Side-chain replacements in an antibody Fv modelled against an actinomycete carrier domain

The starting design is an antibody Fv whose heavy and light chains sit together on a largely helical surface of a carrier domain-containing protein from Actinomycetes. Every structure and effect described here comes from computational prediction, not measurement. Residues are numbered sequentially along each chain.

The target sequence is MSDSTTANDTRDILGGYVQELIGIEEVGQDDLLLDIGGNSLIATMLANRVELAWDFRPTMIELMTCKFGELVDLCTERRGFHGK

The starting Fv is VH: EVQLVESGGDLVKPGGSLKLSCAASRFTFSDYEFSWVRQTPDKRLEWVATILTSGSLKYYPDSVKGRFTISRDNAKNTLYLQMSSLRSEDTAMYYCARYDDDFIAYWGQGTSVTVSS VL: DVVMTQTPLSLPVSLGDQASISCRSSQSVLNPFGITALHWYLQKPGQSPKVLMYKVSNRASGVSDRFSGSGSGTDFTLKISRVEAEDLGVYFCSQNLGVEVTFGAGTKLELK

The two are predicted to dock like this:
């Protein structure tokens, strides 16, 4: 139950970052950053936002290869490591 | 500085199973991705598994997919490779490898696996 | 699959020589985020591999400025300006455009 609530919160926050940084209205669960307008600069800015919010940093491998839904799952898991 | 120590290599018969461990220390284990890379007797290097900082995101080449499972225990700072249905071509020195940013930056000393009748 | 082809496979040298090792990929190793994912490793006798160069031209910590890497697209070169005894061993190039990693067959740098 707390995982589902944290997952929804993570999706909303992370989705907001992606929408703002790339300039799009929606981010789908199956979207790759590359396919929706991401690049290394946008990937770096997203990682900075996540670090500021949750005190961990998605790696470049993760940002290159994970679908948005997988990034949400990863961030949800990492938030749970330290109760954040 | 970074320390990676593999263990669990052994002599096994074809069709057997083996679980390798990599004990990590002197860094925050949960921040990093890891791979297993093997060096075959002809000295070629072959990637065999990668696990992201999420323990659920795992990748394998076709040569080992379905037979090998990479896993991590962040509480114990330990990386694992569960090998099953072992074949003679799996004979190699197995290295634990840590990524730094987006490339392999650190290698352990290796643990030797021999698959022979 | 991205195939990495190294030449030569064996490079006999005298100490003090300049050495040059080639690595060619079967396709571009420039990843979608604009990073060229081409790295070099040195395996000295009896040791595990160690990172030497990453992302073409960046020297790993503690690596002498006698080493330089260059190249783009599919063609890459590692140069050693003056070979020293501690440089002997096997040099591997690698790529990881994504999660898959492939390595060249290695170039053995050895004394004549």
């Amino acid at each position: 139950m707390s995982d589902s609530t944290t997952a929804n919160d993570t999706r909303d926050i992370l989705g907001g970052y992606v929408q703002e940084l790339i300039g799009i209205e929606e981010v789908g669960q199956d979207d790759l950053l590359l396919d929706i307008g991401g690049n290394s600069l946008i990937a770096t800015m997203l990682a900075n936002r996540v670090e500021l919010a949750w005190d961990f940093r998605p790696t470049m491998i993760e940002l290159m290869t994970c679908k948005f839904g997988e990034l949400v799952d990863l961030c949800t898991e990492r938030r749970g490591f330290h109760g954040k | 500085e970074v320390q990676l120590v593999e263990s669990g290599g052994d002599l096994v018969k074809p069709g057997g199973s083996l679980k390798l461990s990599c004990a990590a220390s002197r860094f925050t284990f949960s921040d990093y991705e890891f791979s297993w890379v093997r060096q075959t007797p002809d000295k070629r290097l072959e990637w065999v598994a990668t696990i992201l900082t999420s323990g659920s995101l795992k990748y394998y080449p076709d040569s080992v997919k379905g037979r090998f499972t990479i896993s991590r225990d962040n509480a114990k700072n330990t990386l694992y490779l569960q090998m099953s249905s072992l074949r003679s071509e799996d004979t190699a020195m197995y290295y634990c490898a840590r990524y730094d940013d987006d490339f392999i930056a650190y290698w352990g000393q290796g643990t030797s696996v021999t698959v022979s009748s | 699959d991205v195939v990495m082809t190294q030449t030569p496979l064996s490079l006999p040298v005298s100490l003090g020589d300049q050495a040059s090792i080639s690595c060619r990929s079967s396709q571009s190793v420039l990843n979608p985020f604009g990073i060229t994912a081409l790295h070099w490793y040195l395996q000295k006798p009896g040791q595990s591999p160690k990172v030497l160069m990453y992302k073409v031209s960046n020297r790993a910590s503690g690596v002498s400025d006698r080493f330089s890497g260059s190249g783009s697209g599919t063609d890459f070169t590692l140069k050693i300006s003056r070979v020293e005894a501690e440089d002997l061993g096997v040099y591997f190039c690698s790529q990881n455009l994504g999660v898959e990693v492939t390595f060249g067959a290695g170039t053995k740098l050895e004394l004549k």

Heavy CDR-H1 and CDR-H2 face a charged patch that includes target E62, E70, E77 and R78, while CDR-H3 rests on target M60 and I61. In CDR-L1, light F33 lies among target L34, N39, S40, A43, M60, L63 and M64, and CDR-L3 reaches target T65. Each step is compared with the baseline, the best design up to that point.

The first step is heavy S30→A in CDR-H1, where the serine packs against target F81 and its backbone hydrogen-bonds to target R78. Computed binding is essentially unchanged, and the baseline stays. Alanine keeps both contacts, suggesting that the hydroxyl contributes little.

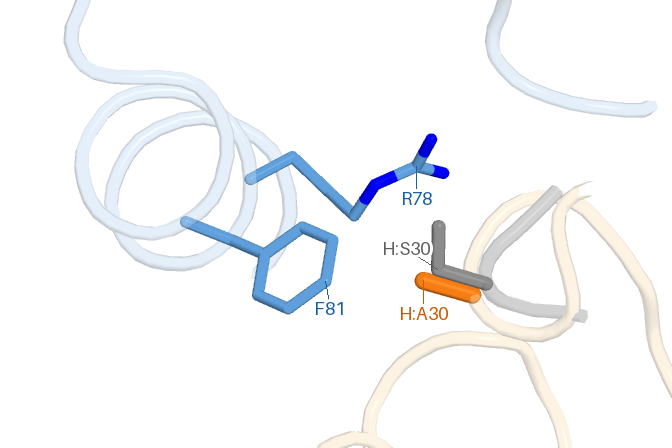
Heavy S30→A beside target R78 and F81, with the old side chain gray, the new one orange and target residues blue. Here and below, any dashes link polar atoms that lie close in one sampled model; the text goes by what most predictions agree on, which may be fewer bonds.

Light G98→L replaces a CDR-L3 glycine that only grazes target T65. The calculation rates the two designs about equally, so glycine remains. The leucine finds no stable contact with the target, which probably explains why its bulk brings no benefit.

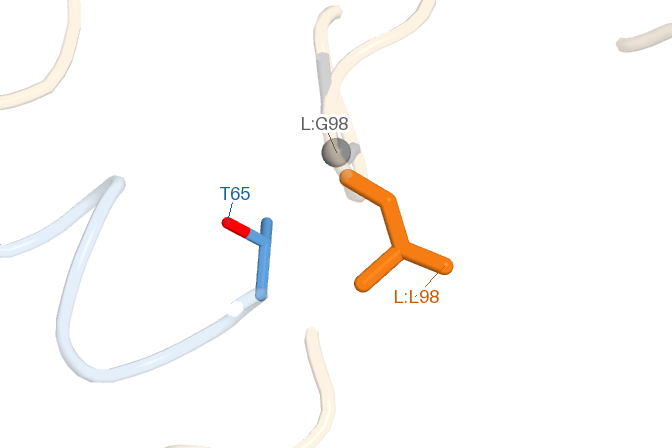
Light G98→L near target T65.

Heavy T53→G removes a CDR-H2 side chain that packs against and hydrogen-bonds to target E62 and R78. Predicted binding holds level, and the replacement is not adopted. Several CDR-H2 contacts fade, but heavy D31 gains hydrogen bonds to target R78 and H82, and heavy T28 meets target H82. These gains may offset the losses.

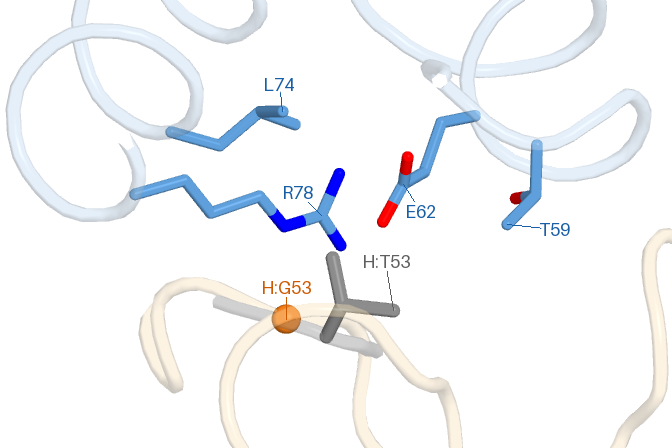
Heavy T53→G with target T59, E62, L74 and R78.

Heavy E33→V changes a CDR-H1 glutamate that hydrogen-bonds to target T59 and lies close to target E62. Computed binding goes up sharply, and this becomes the baseline. Valine packs against target I61 and E62. In CDR-H3, heavy D101 gains a backbone-to-backbone hydrogen bond with target I61, and heavy D102 now packs on that residue too. Removing the repulsion between two carboxylates plausibly lets the loops settle closer, outweighing the lost hydrogen bond.

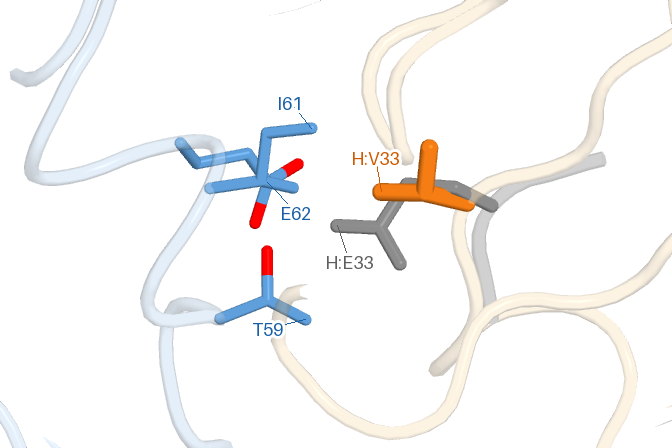
Heavy E33→V with target T59, I61 and E62.

The next step, heavy D101→Y, alters the aspartate that packs on target M60 and hydrogen-bonds to the backbone of both M60 and I61. It is strongly disfavored by the calculation and is dropped. The complex can no longer be modelled with confidence. A large ring is probably ill suited to a position where a short polar side chain meets the target's main chain.

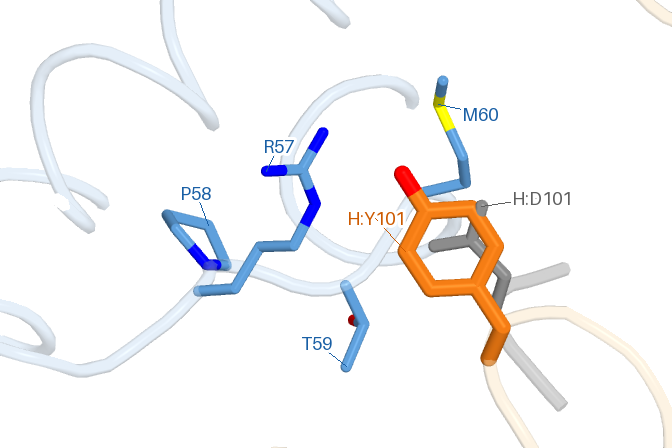
Heavy D101→Y with target R57, P58, T59 and M60.

Heavy S30→I revisits a serine whose only steady contact is now its backbone hydrogen bond to target R78. The variant is a better predicted binder and is carried forward. Isoleucine keeps that bond and adds packing against R78. An arginine side chain has a nonpolar stem, which isoleucine can presumably cover where alanine is too short.

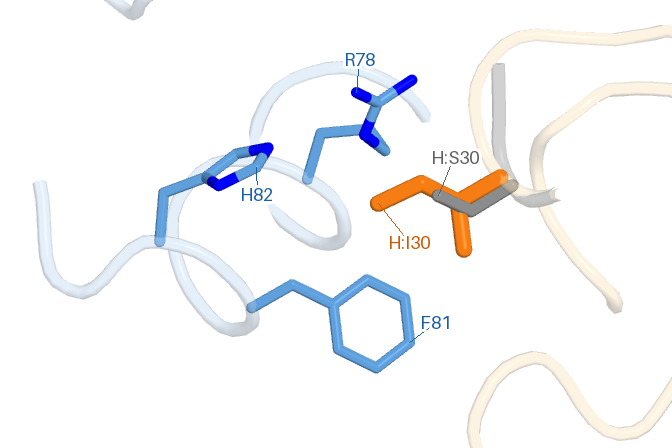
Heavy S30→I with target R78, F81 and H82.

The following step combines heavy L52→R, heavy Y59→L and light F33→Y. Heavy L52 packs on target E62, heavy Y59 has no regular contact, and light F33 fills the pocket around target L34, A43, M60 and M64. Computed binding falls steeply, and the set is discarded. No reliable pose emerges. A hydroxyl in a largely nonpolar pocket or a long charged residue at heavy 52 could be responsible, but the effects cannot be separated.

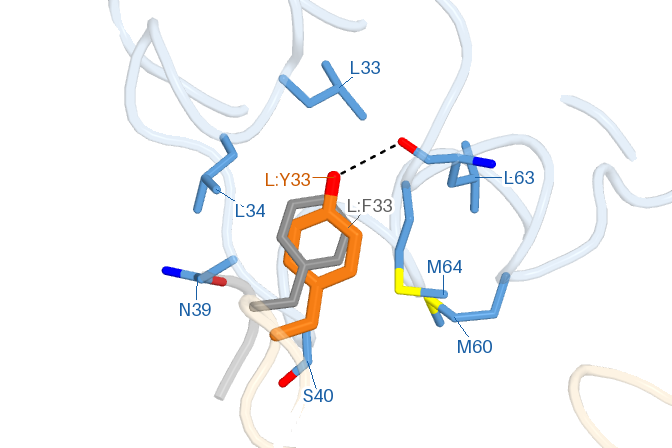
Light F33→Y with target L34, S40, M60, L63 and M64.

Heavy Y99→R, light N31→G and light F33→K together replace residues that rest on target I61, on target M64 and in the pocket, respectively. The result is a far poorer predicted binder and is not kept. Its placement is uncertain. Trading two aromatic rings for charges against hydrophobic surface is a likely cost, although no single replacement can be blamed.

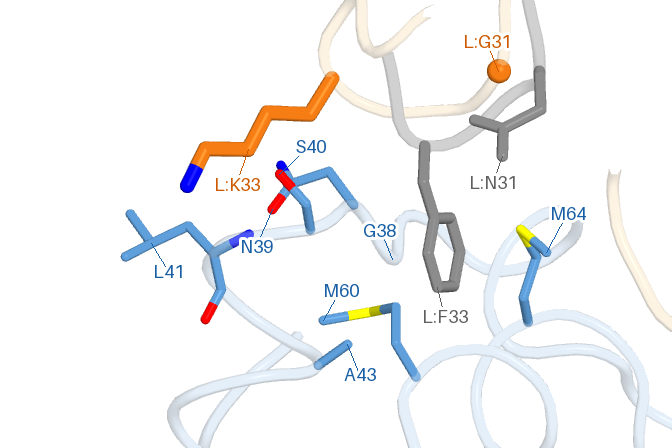
Light F33→K and N31→G, laid onto the earlier design's pose, with target S40, A43, M60 and M64.

Heavy T53→R lengthens the residue that hydrogen-bonds to and packs on target E62. The calculation disfavors it heavily, so threonine stays. Arginine forms a salt bridge with E62 and a hydrogen bond to the backbone of target R57, but it also approaches the positive target R78, and heavy I30 loses its packing there. Since glycine was tolerated, the trouble is probably the added charge and bulk more than the loss of threonine.

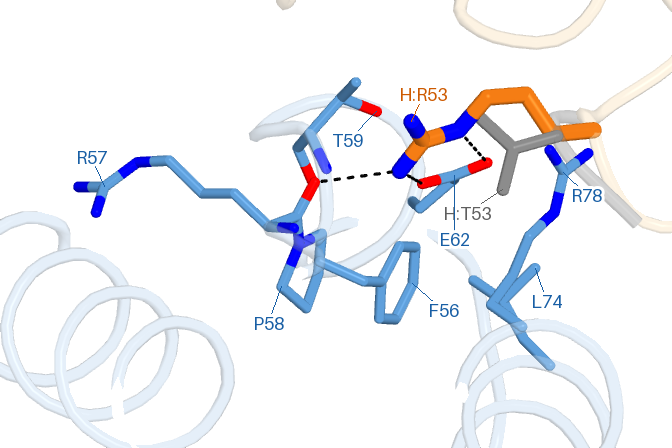
Heavy T53→R with target R57, E62 and R78.

Heavy Y32→H, light P32→G and light V99→L are then made together. The tyrosine has no steady contact, the proline packs on target L34, and the valine just brushes target I61 and T65. This combination is favored by the calculation and becomes the baseline. Histidine likewise makes no steady contact and glycine largely gives up L34, while leucine packs against both I61 and T65. The longer reach of leucine is a plausible explanation, but it is not tested alone.

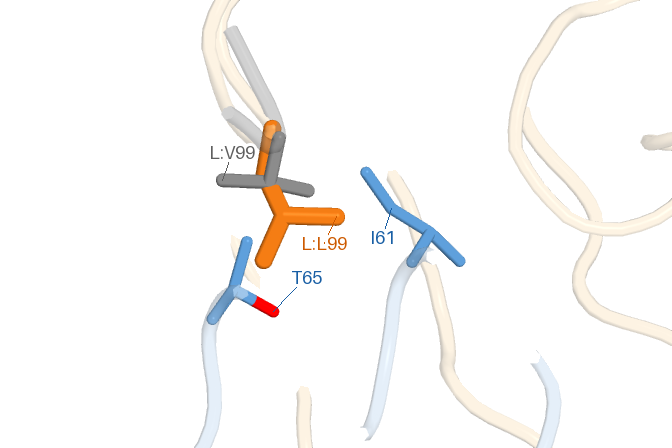
Light V99→L with target I61 and T65.

Another step joins heavy D102→S, light N31→I and light G98→L. The aspartate packs on target M60 and I61, the asparagine meets target M64, and the glycine skims target I61 and T65. Computed binding goes down by a wide margin, leaving the baseline in place. Isoleucine retains M64 and leucine reaches T65, but serine makes only faint contact, and heavy D101 loses both hydrogen bonds to the target backbone. A loosened CDR-H3 may be the cause, especially as light G98→L was neutral on an earlier baseline.

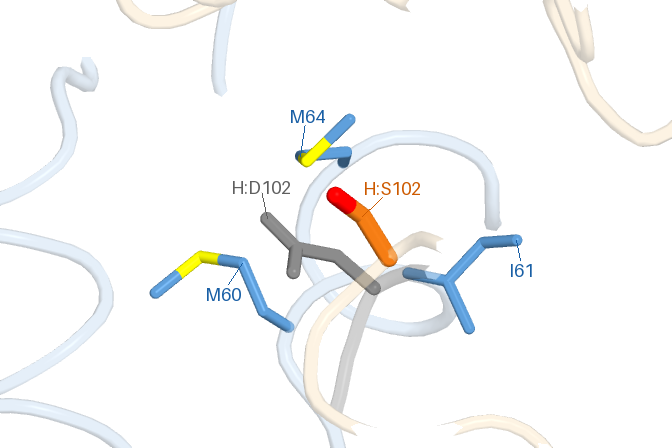
Heavy D102→S with target M60, I61 and M64.

Heavy L52→P, heavy L57→I and light F33→L change residues that lie against target E62, target E70 and the pocket, respectively. Predicted binding is much weaker, and none is retained. The model gives no dependable arrangement. Proline could distort CDR-H2, and leucine could underfill the space the ring occupied, but their shares are unknown.

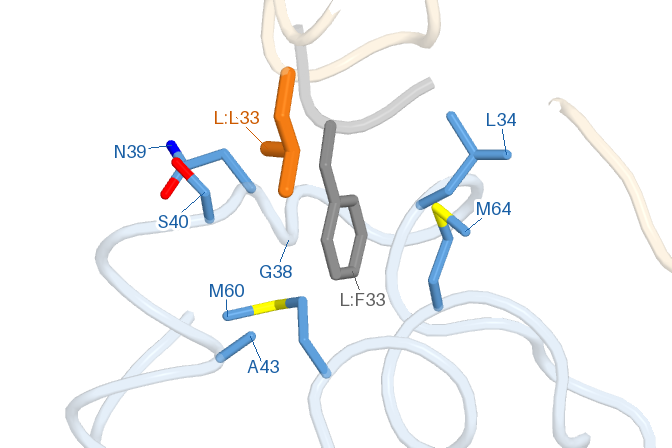
Light F33→L, laid onto the earlier design's pose, with target L34, A43, M60 and M64.

Heavy S54→A and G55→K are paired with light L99→I. The serine packs on target L74, both heavy residues hydrogen-bond to target E77, and the leucine covers target I61 and T65. This is a poorer predicted binder and is set aside. Alanine loses its hydrogen bond, lysine packs on E77 without forming a salt bridge, and isoleucine keeps T65 but loses I61. Heavy I30 also slips off target R78, so several small losses may add up.

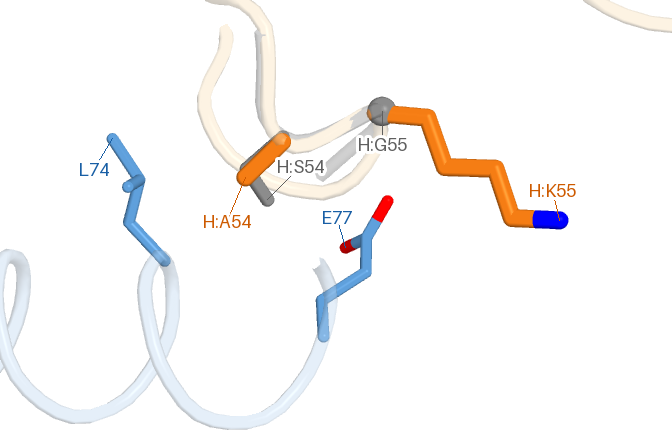
Heavy S54→A and G55→K with target L74 and E77.

Heavy D31→Y, D101→I and D102→F replace the salt bridge partner of target R78 and the CDR-H3 aspartates on target M60 and I61. The trio is strongly disfavored, and the aspartates remain. Phenylalanine packs on target M60 and M64, but tyrosine and isoleucine make only marginal contact. New hydrogen bonds from CDR-H2 apparently cannot make up for the lost salt bridge and the lost bonds to the target backbone.

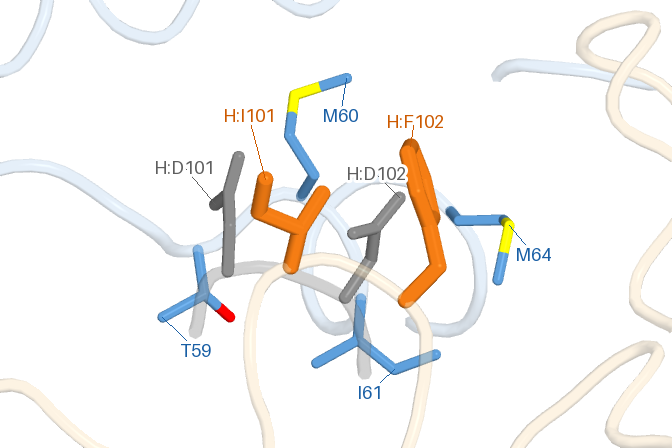
Heavy D102→F and D101→I with target T59, M60, I61 and M64.

Heavy L52→N exchanges the leucine against target E62 for a polar residue of similar size. Computed binding drops markedly, and leucine is kept. The pose becomes uncertain, as it did with arginine and proline here, suggesting that leucine's nonpolar shape supports this part of the interface. It also means that heavy 52 might account for those two earlier losses without any contribution from light 33.

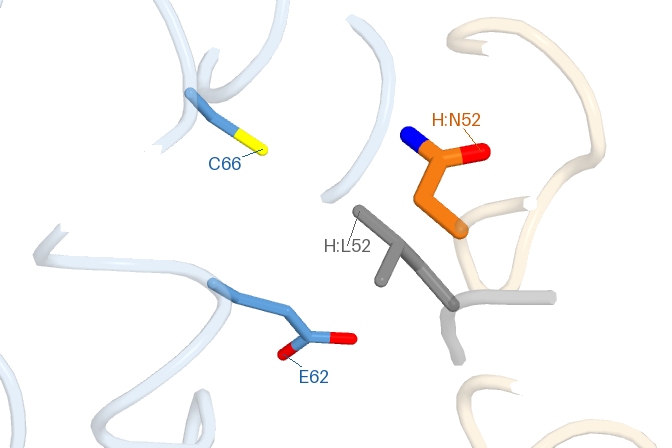
Heavy L52→N with target E62 and C66.

Light I35→K changes a CDR-L1 residue in glancing contact with target S40. The calculation is about indifferent, and the baseline stands. Lysine makes no lasting contact, consistent with a peripheral position, although heavy D102 loses its packing on target M60 and light F33 on target L33.

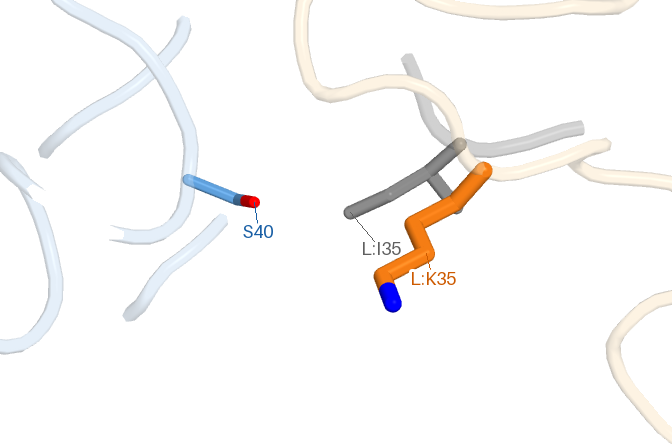
Light I35→K near target S40.

The best design overall carries heavy S30→I, Y32→H and E33→V with light P32→G and V99→L. It is a far better predicted binder than the starting Fv, and its interface is modelled with confidence.

Its sequence is VH: EVQLVESGGDLVKPGGSLKLSCAASRFTFIDHVFSWVRQTPDKRLEWVATILTSGSLKYYPDSVKGRFTISRDNAKNTLYLQMSSLRSEDTAMYYCARYDDDFIAYWGQGTSVTVSS VL: DVVMTQTPLSLPVSLGDQASISCRSSQSVLNGFGITALHWYLQKPGQSPKVLMYKVSNRASGVSDRFSGSGSGTDFTLKISRVEAEDLGVYFCSQNLGLEVTFGAGTKLELK

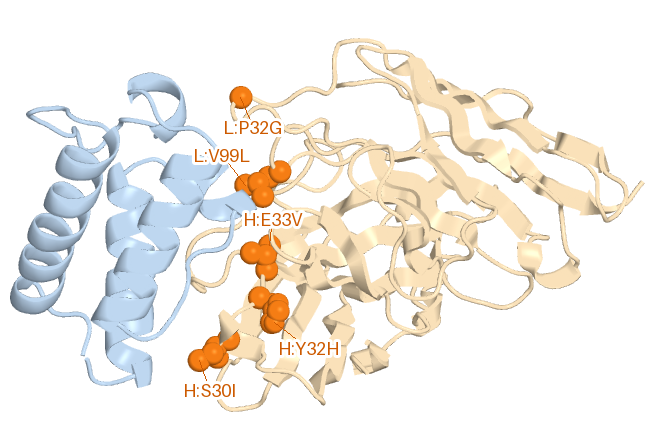
The final complex, with the target pale blue, the binder pale orange and side chains that differ from the start as orange spheres.

For this target, the predictions favor nonpolar packing around a few polar anchors. They favor valine over glutamate at heavy 33 beside target I61 and E62, leucine at heavy 52 against E62, and isoleucine at heavy 30 along target R78. The main anchor appears to be heavy D101 on the backbone of target M60 and I61. With less certainty, because they were changed only in combination, the predictions support keeping heavy D31 on target R78, heavy S54 and G55 on target E77, heavy Y99 and D102 and light L99 around target I61, and light F33 in the pocket. Heavy 53 tolerates threonine or glycine, while the replacements at light 35 and 98 alone change little. The calculations argue against a negative charge at heavy 33, a long positive residue at heavy 53, a polar residue at heavy 52 and a bulky one at heavy 101.